Nanobody design against a NIPSNAP domain-containing protein

The target is a NIPSNAP domain-containing protein from Betaproteobacteria.

Target sequence: MIVEERRYSFQPGKLQVFLQRYAEQGMAVQRQYLPHLLGYYVSEVGPLNQITALWGYPSFSAREQWRAALFADPRWTAFLHEVRPLMTQQECRILKAAPFFEQTLANLLKTDLLPGEDNETSIPQP

Starting nanobody, numbered sequentially along the chain: DVQLVESGGGLVQAGGSLRLSCAASGFTFSSYIMYWGRQAPGKGREWVSGISRDGKIKAYASSVKGRFTISRDNAKNTLYLQMNNLKPEDTALYYCVKVDIGPSGNYYLDDITFYWGQGTQVTVSS

The predicted pose of the binder on its target:
Amino acid sequence: MIVEERRYSFQPGKLQVFLQRYAEQGMAVQRQYLPHLLGYYVSEVGPLNQITALWGYPSFSAREQWRAALFADPRWTAFLHEVRPLMTQQECRILKAAPFFEQTLANLLKTDLLPGEDNETSIPQP
Amino acid sequence: DVQLVESGGGLVQAGGSLRLSCAASGFTFSSYIMYWGRQAPGKGREWVSGISRDGKIKAYASSVKGRFTISRDNAKNTLYLQMNNLKPEDTALYYCVKVDIGPSGNYYLDDITFYWGQGTQVTVSS
Repeated sequence: MIVEERRYSFQPGKLQVFLQRYAEQGMAVQRQYLPHLLGYYVSEVGPLNQITALWGYPSFSAREQWRAALFADPRWTAFLHEVRPLMTQQECRILKAAPFFEQTLANLLKTDLLPGEDNETSIPQP
Repeated sequence: DVQLVESGGGLVQAGGSLRLSCAASGFTFSSYIMYWGRQAPGKGREWVSGISRDGKIKAYASSVKGRFTISRDNAKNTLYLQMNNLKPEDTALYYCVKVDIGPSGNYYLDDITFYWGQGTQVTVSS
């Protein structure tokens, strides 16, 4: 199990434009391929004009496969094409749960690990 | 000089089949995600299908899923769309699209570009 922290910085005044576009166009498509959105936050204090998103994956291999499927979908790359001019920086980190959080993270991922619910053309298997 | 030349369009009765081809040149075909798009008369362009670089991952618009199959032959620099059980609403100009998401798949902020071919006409009669 891994968690990907993605951090995006935006031009002044462009964060709200991004959030609106993501809510309208991007989030549904992204969540169709990446089922484990663990958090989506806006900086309140510290670096402003920045979001932090947390995505769960059962493995590095699942992350590779699920992201490849996401990018094969034209709706996702069309969304990125529209919103990229709003961004100034992108960062990511790959994290593991601390030992005392492993079971909690496993429970958060549990429903998407069920066999037989996979649609090979829509949702990648872990 | 990116060149994308679509062929295989024509007139077909509802329920019929067509296979579209796109001959690609002027770039390393196997290094790029490819899409099919279409434009019906009097309407905007819409995305039909996408395929990963190695051809193993495929995505479809809900209106064509189960009827259309995207494929690619990287040795021949050719993209395909097999269209089965065609409907009058599938009548459109069909485009081959090269997708540039920048080096290594790390999203450079300025690098998502779509290159459209000239298109091939598909007409489905009732």

All structures and outcomes here are computed predictions, and none comes from an experiment.

Trial 1 makes I33A in CDR1 and F114Y in CDR3. Binder I33 rests on target F71, and binder F114 on target T77, A78 and H81. Under these edits, predicted binding is far worse than for the parent sequence (the best design so far), which is retained. No reliable pose emerges. Lost hydrophobic bulk or a poorly accommodated hydroxyl could be responsible.

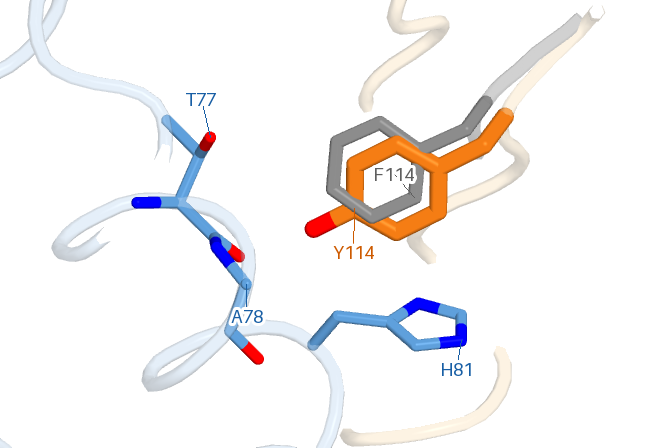
F114Y on the parent pose near target T77, A78 and H81, with the old side chain gray, the new one orange and target residues blue. Throughout, dashed lines are the polar contacts of just the one model drawn; some don't hold up in repeat predictions, and the text doesn't count them.

Trial 2 pairs A59R in CDR2 with V99Y in CDR3. Binder A59 lies against target D73, while binder V99 has no lasting target contact. The prediction is a far worse binder, and both edits are dropped. The variant cannot be placed with confidence. Both side chains grow considerably, so crowding at either site is plausible.

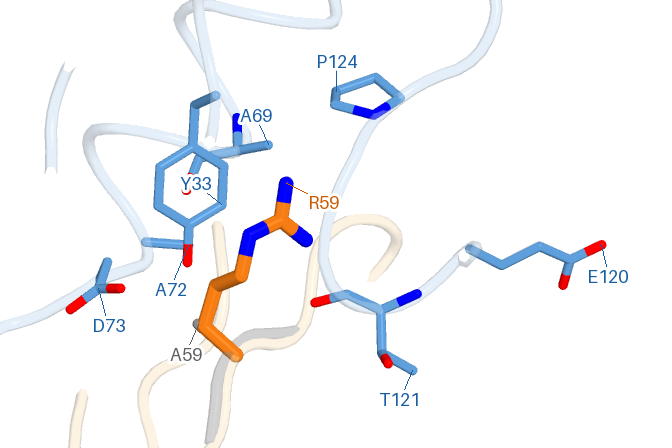
A59R on the parent pose, near target A69, A72 and D73.

Trial 3 combines I33F, at the contact with target F71, and I51Y in CDR2, where the isoleucine grazes target A72. The variant shows reduced predicted binding and is set aside. It docks differently, with binder F33 on target A68, A69 and A72 and binder Y51 making no stable contact. The ring at position 33 may not fit where isoleucine did, though I51Y could also contribute.

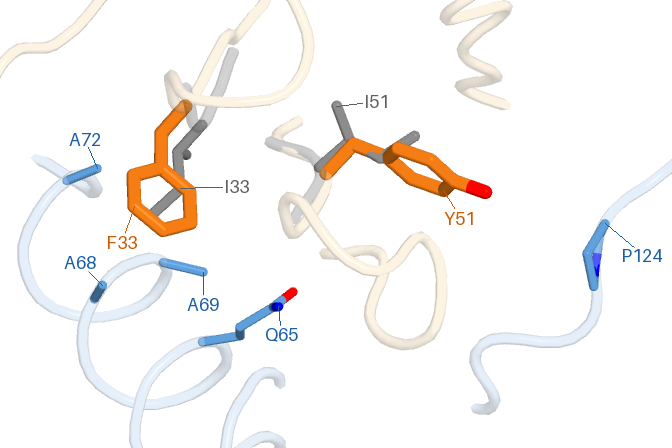
I33F and I51Y near target A68, A69 and A72, with the parent overlaid on the variant's pose.

Trial 4 makes V99A and D111G in CDR3. The valine has no persistent target contact, and the aspartate only brushes target R84. Against the parent sequence, this pair is predicted to underperform and is not kept. The new residues have much the same contacts, but binder L109 loses its packing against target T88. A smaller residue or a flexible glycine might loosen the loop.

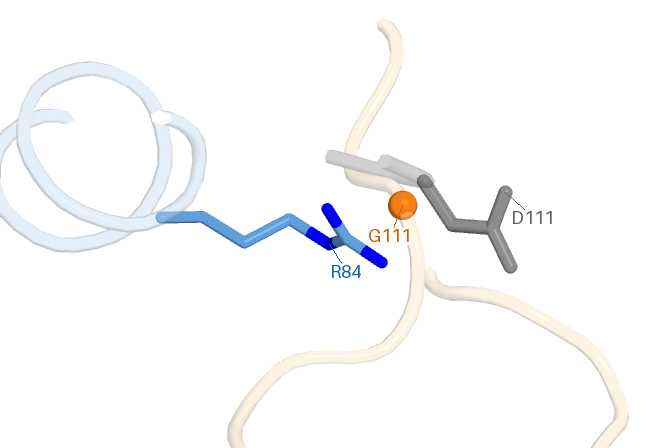
D111G beside target R84.

Trial 5 makes I112F alone. This CDR3 isoleucine sits against target L80, and its backbone hydrogen bonds to target H81. With I112F included, the binder is expected to fall far behind the parent sequence, which stays. There is no convincing bound arrangement, suggesting that a rigid ring fits poorly against this helix.

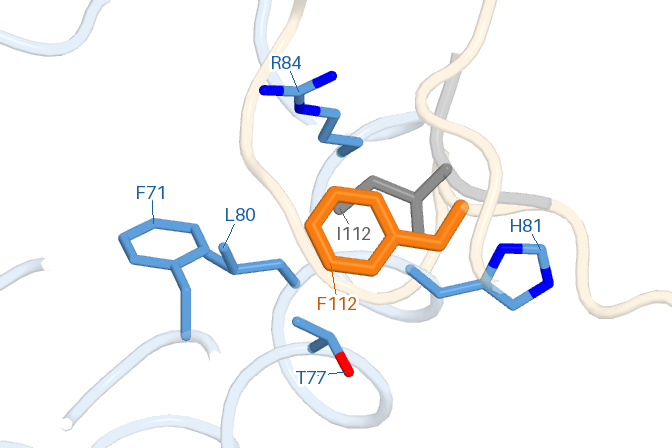
I112F on the parent pose, near target T77, L80 and H81.

Trial 6 combines I112F with I33T, changing the isoleucines that meet target L80 and F71, respectively. Under this pair, computed binding is far worse, and neither edit is kept. The pose is again uncertain. Since I112F alone causes a large loss, little can be learned about I33T.

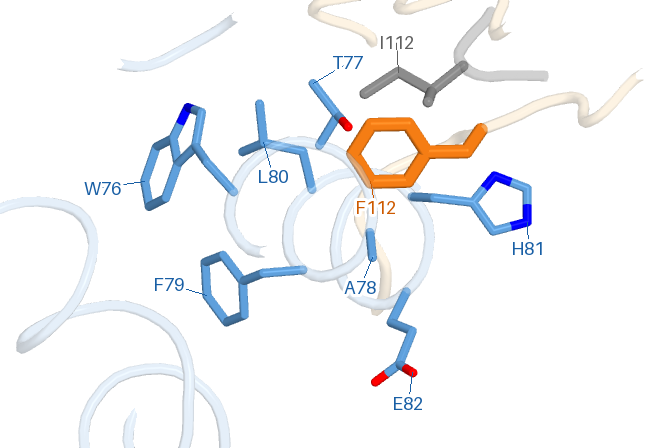
I112F on the parent pose, along target W76 to E82.

Trial 7 makes G50M in CDR2, where the glycine lightly touches target A72 and P74. The variant is modelled as a worse binder and is discarded. The pose shifts, and binder M50 meets target Y33 and A69. Binder I33 moves from target F71 to A68 and A72, while binder Y35 loses its hydrogen bond to the F71 backbone. The added side chain probably pushes CDR1 out of position.

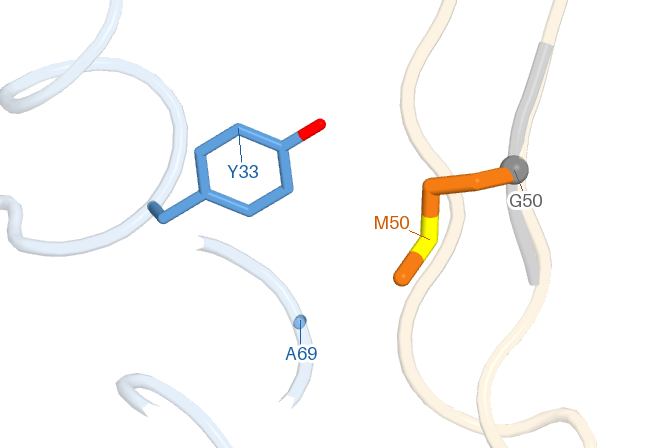
G50M near target Y33 and A69, with the parent overlaid on the variant's pose.

Trial 8 makes I112T, at the contact with target L80 and H81. The variant shows greatly reduced predicted binding, so isoleucine stays. No dependable pose is found. Threonine is smaller and more polar, and together with I112F this suggests that the site needs both hydrophobicity and a particular shape.

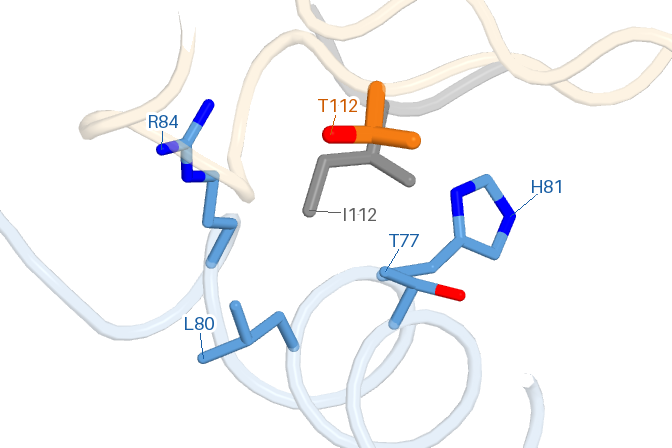
I112T on the parent pose, near target L80, H81 and R84.

Trial 9 makes Y35K in CDR1. The tyrosine lies across target A72, D73, P74 and T77, hydrogen bonding to T77 and the backbone of F71. Set against the parent sequence, the edit is predicted to do far worse and is dropped. The binder's placement is unresolved. Lysine probably cannot replace a broad ring that also holds a hydroxyl in position.

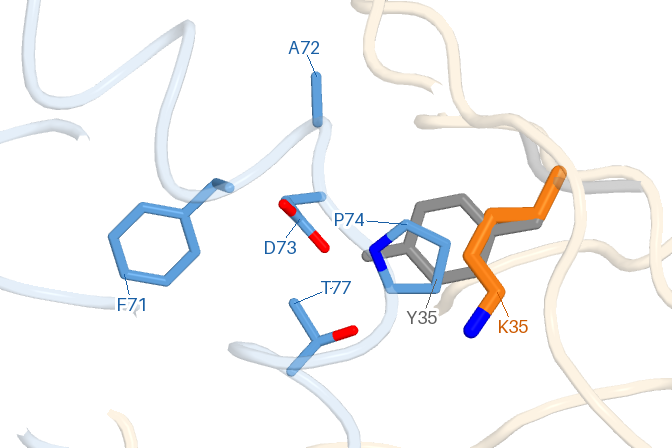
Y35K on the parent pose, near target F71, P74 and T77.

Trial 10 makes Y108D in CDR3, where the tyrosine only skims target R84 and Q90. With Y108D included, the binder is expected to outbind the parent sequence, and it becomes the new parent. Binder D108 forms a salt bridge with target R6, and both packs against and hydrogen bonds to target Y8. Binder I112 also gains contact with target T77. The likely benefit is that a loosely engaged ring gives way to a carboxylate that complements a positive charge on the target's strand.

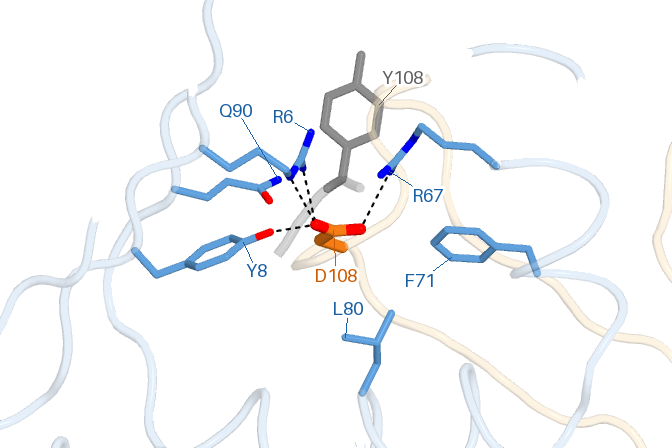
Y108D near target R6, Y8 and Q90, with the earlier binder overlaid on the variant's pose.

Trial 11 adds T113D, at a CDR3 position with no regular target contact. Under this edit, predicted binding is essentially unaffected, and the parent sequence keeps its threonine. The aspartate finds no steady partner either, which probably explains why the added charge matters little.

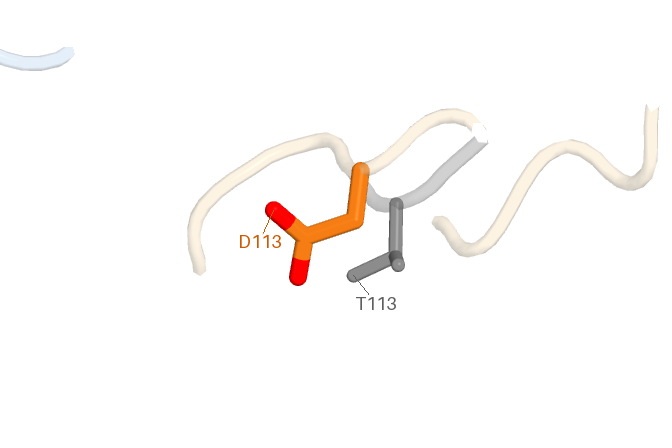
T113D, with no target residue close enough to draw.

Trial 12 makes I57W in CDR2, where the isoleucine covers the helical target residues A68 and A69. The prediction is a far worse binder, and the edit is left out. No well-defined complex results. The double ring of tryptophan may be too bulky for this contact.

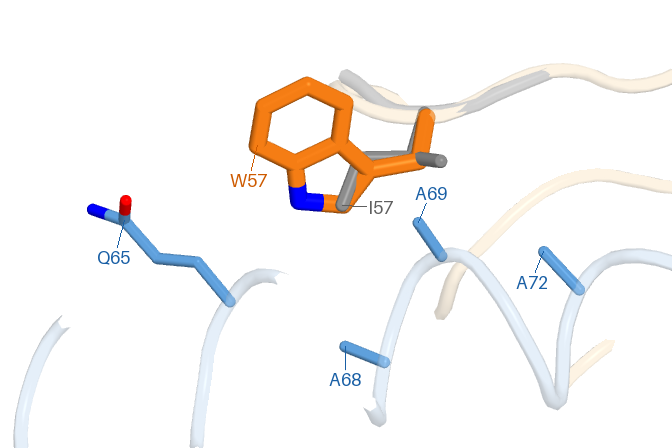
I57W on the parent pose, near target Q65, A68 and A69.

Trial 13 pairs Y35L with Y107I in CDR3. Binder Y35 hydrogen bonds to target F71 and T77, and binder Y107 now leans on F71. The variant shows reduced predicted binding and is not carried forward. In a shifted pose, binder L35 only grazes target P74 and T77, and binder I107 brushes target C92 and I94. Binder I33 loses target F71, and framework residue W47 loses target P74. The missing Y35 hydrogen bonds are a plausible cause, but either edit could contribute.

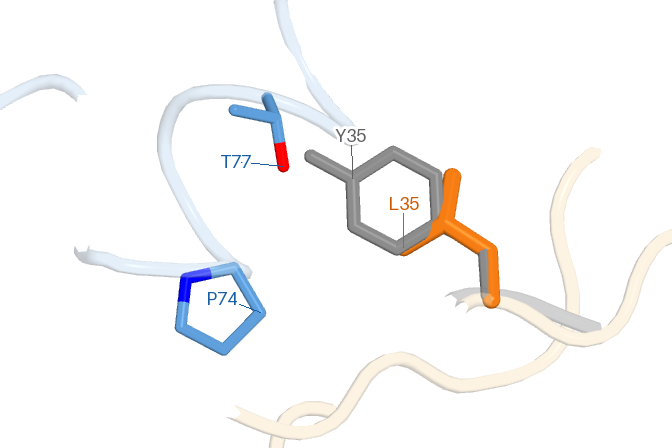
Y35L near target P74 and T77, with the parent overlaid on the variant's pose.

Trial 14 combines I57F and D111E. Binder I57 contacts target A68 and A69, and in the current parent binder D111 forms a salt bridge with target R84. Against the parent sequence, the pair is predicted to perform far better, and both edits are kept. Binder F57 retains both alanine contacts and reaches target Q65, while binder E111 makes only glancing contact with R84. A single ring may cover more of the helix without the bulk of tryptophan. The contacts suggest no benefit from E111, but neither edit is tested alone.

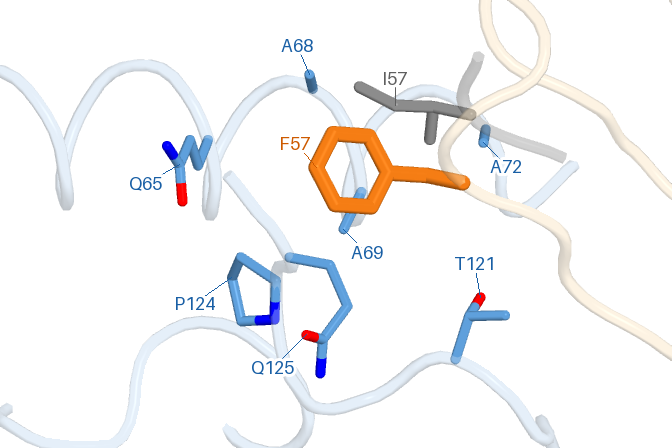
I57F near target Q65, A68 and A69.

Trial 15 makes G50K and F57W. The glycine sits at the edge of target A72 and P74, and the phenylalanine spans target Q65, A68 and A69. With these edits included, the binder is expected to trail the parent sequence by a wide margin, so both are dropped. No trustworthy pose appears. Crowding at either site would agree with the G50M and I57W results.

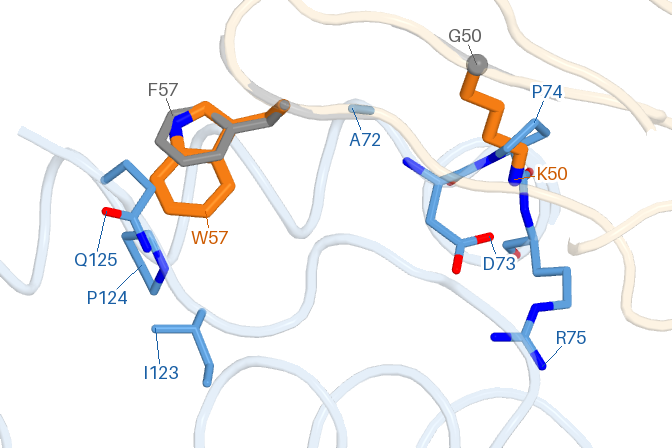
F57W and G50K on the parent pose, near target A72, D73 and P74.

The best design carries I57F, Y108D and D111E. It has a confidently modelled interface and is predicted to bind far better than the starting nanobody.

Final sequence: DVQLVESGGGLVQAGGSLRLSCAASGFTFSSYIMYWGRQAPGKGREWVSGISRDGKFKAYASSVKGRFTISRDNAKNTLYLQMNNLKPEDTALYYCVKVDIGPSGNYDLDEITFYWGQGTQVTVSS

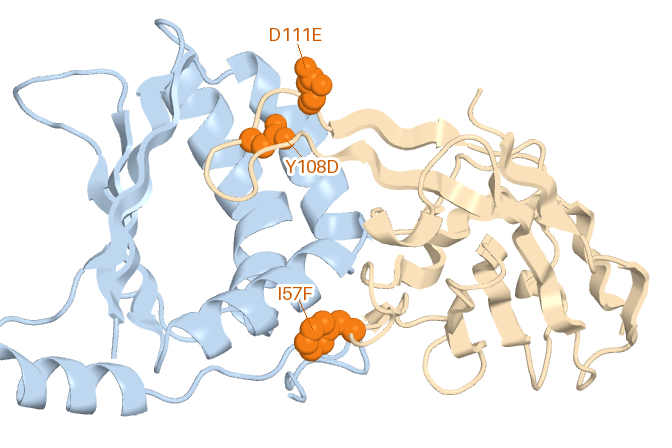
The final complex, with the target pale blue, the binder pale orange and the I57F, Y108D and D111E side chains as orange spheres.

The predictions favor closely fitted hydrophobic and aromatic side chains along the mostly helical target surface from Q65 to H81. Binder I33 and I101 meet target F71, and binder Y35 supplies both ring packing and hydrogen bonds. Binder W47 and F114 cover target P74, T77, A78 and H81 between them. Binder position 112 favors isoleucine against target L80, position 50 favors glycine, and position 57 does best with phenylalanine, at least alongside E111.

Toward the target's strands, the predictions favor polar CDR3 contacts. Aspartate is preferred to tyrosine at binder position 108, although its salt bridge is not among the final design's contacts. There, binder G105, N106, L109 and D110 provide hydrogen bonds, mostly involving backbone, to target R6, R63, R67, R84 and Q90.

On the binder, the predictions argue against replacing Y35, adding a long side chain at 50, using tryptophan at 57, or putting phenylalanine or threonine at 112. Changes at 33, 59, 99, 107 and 114 also merit caution, though each is tested only alongside another edit.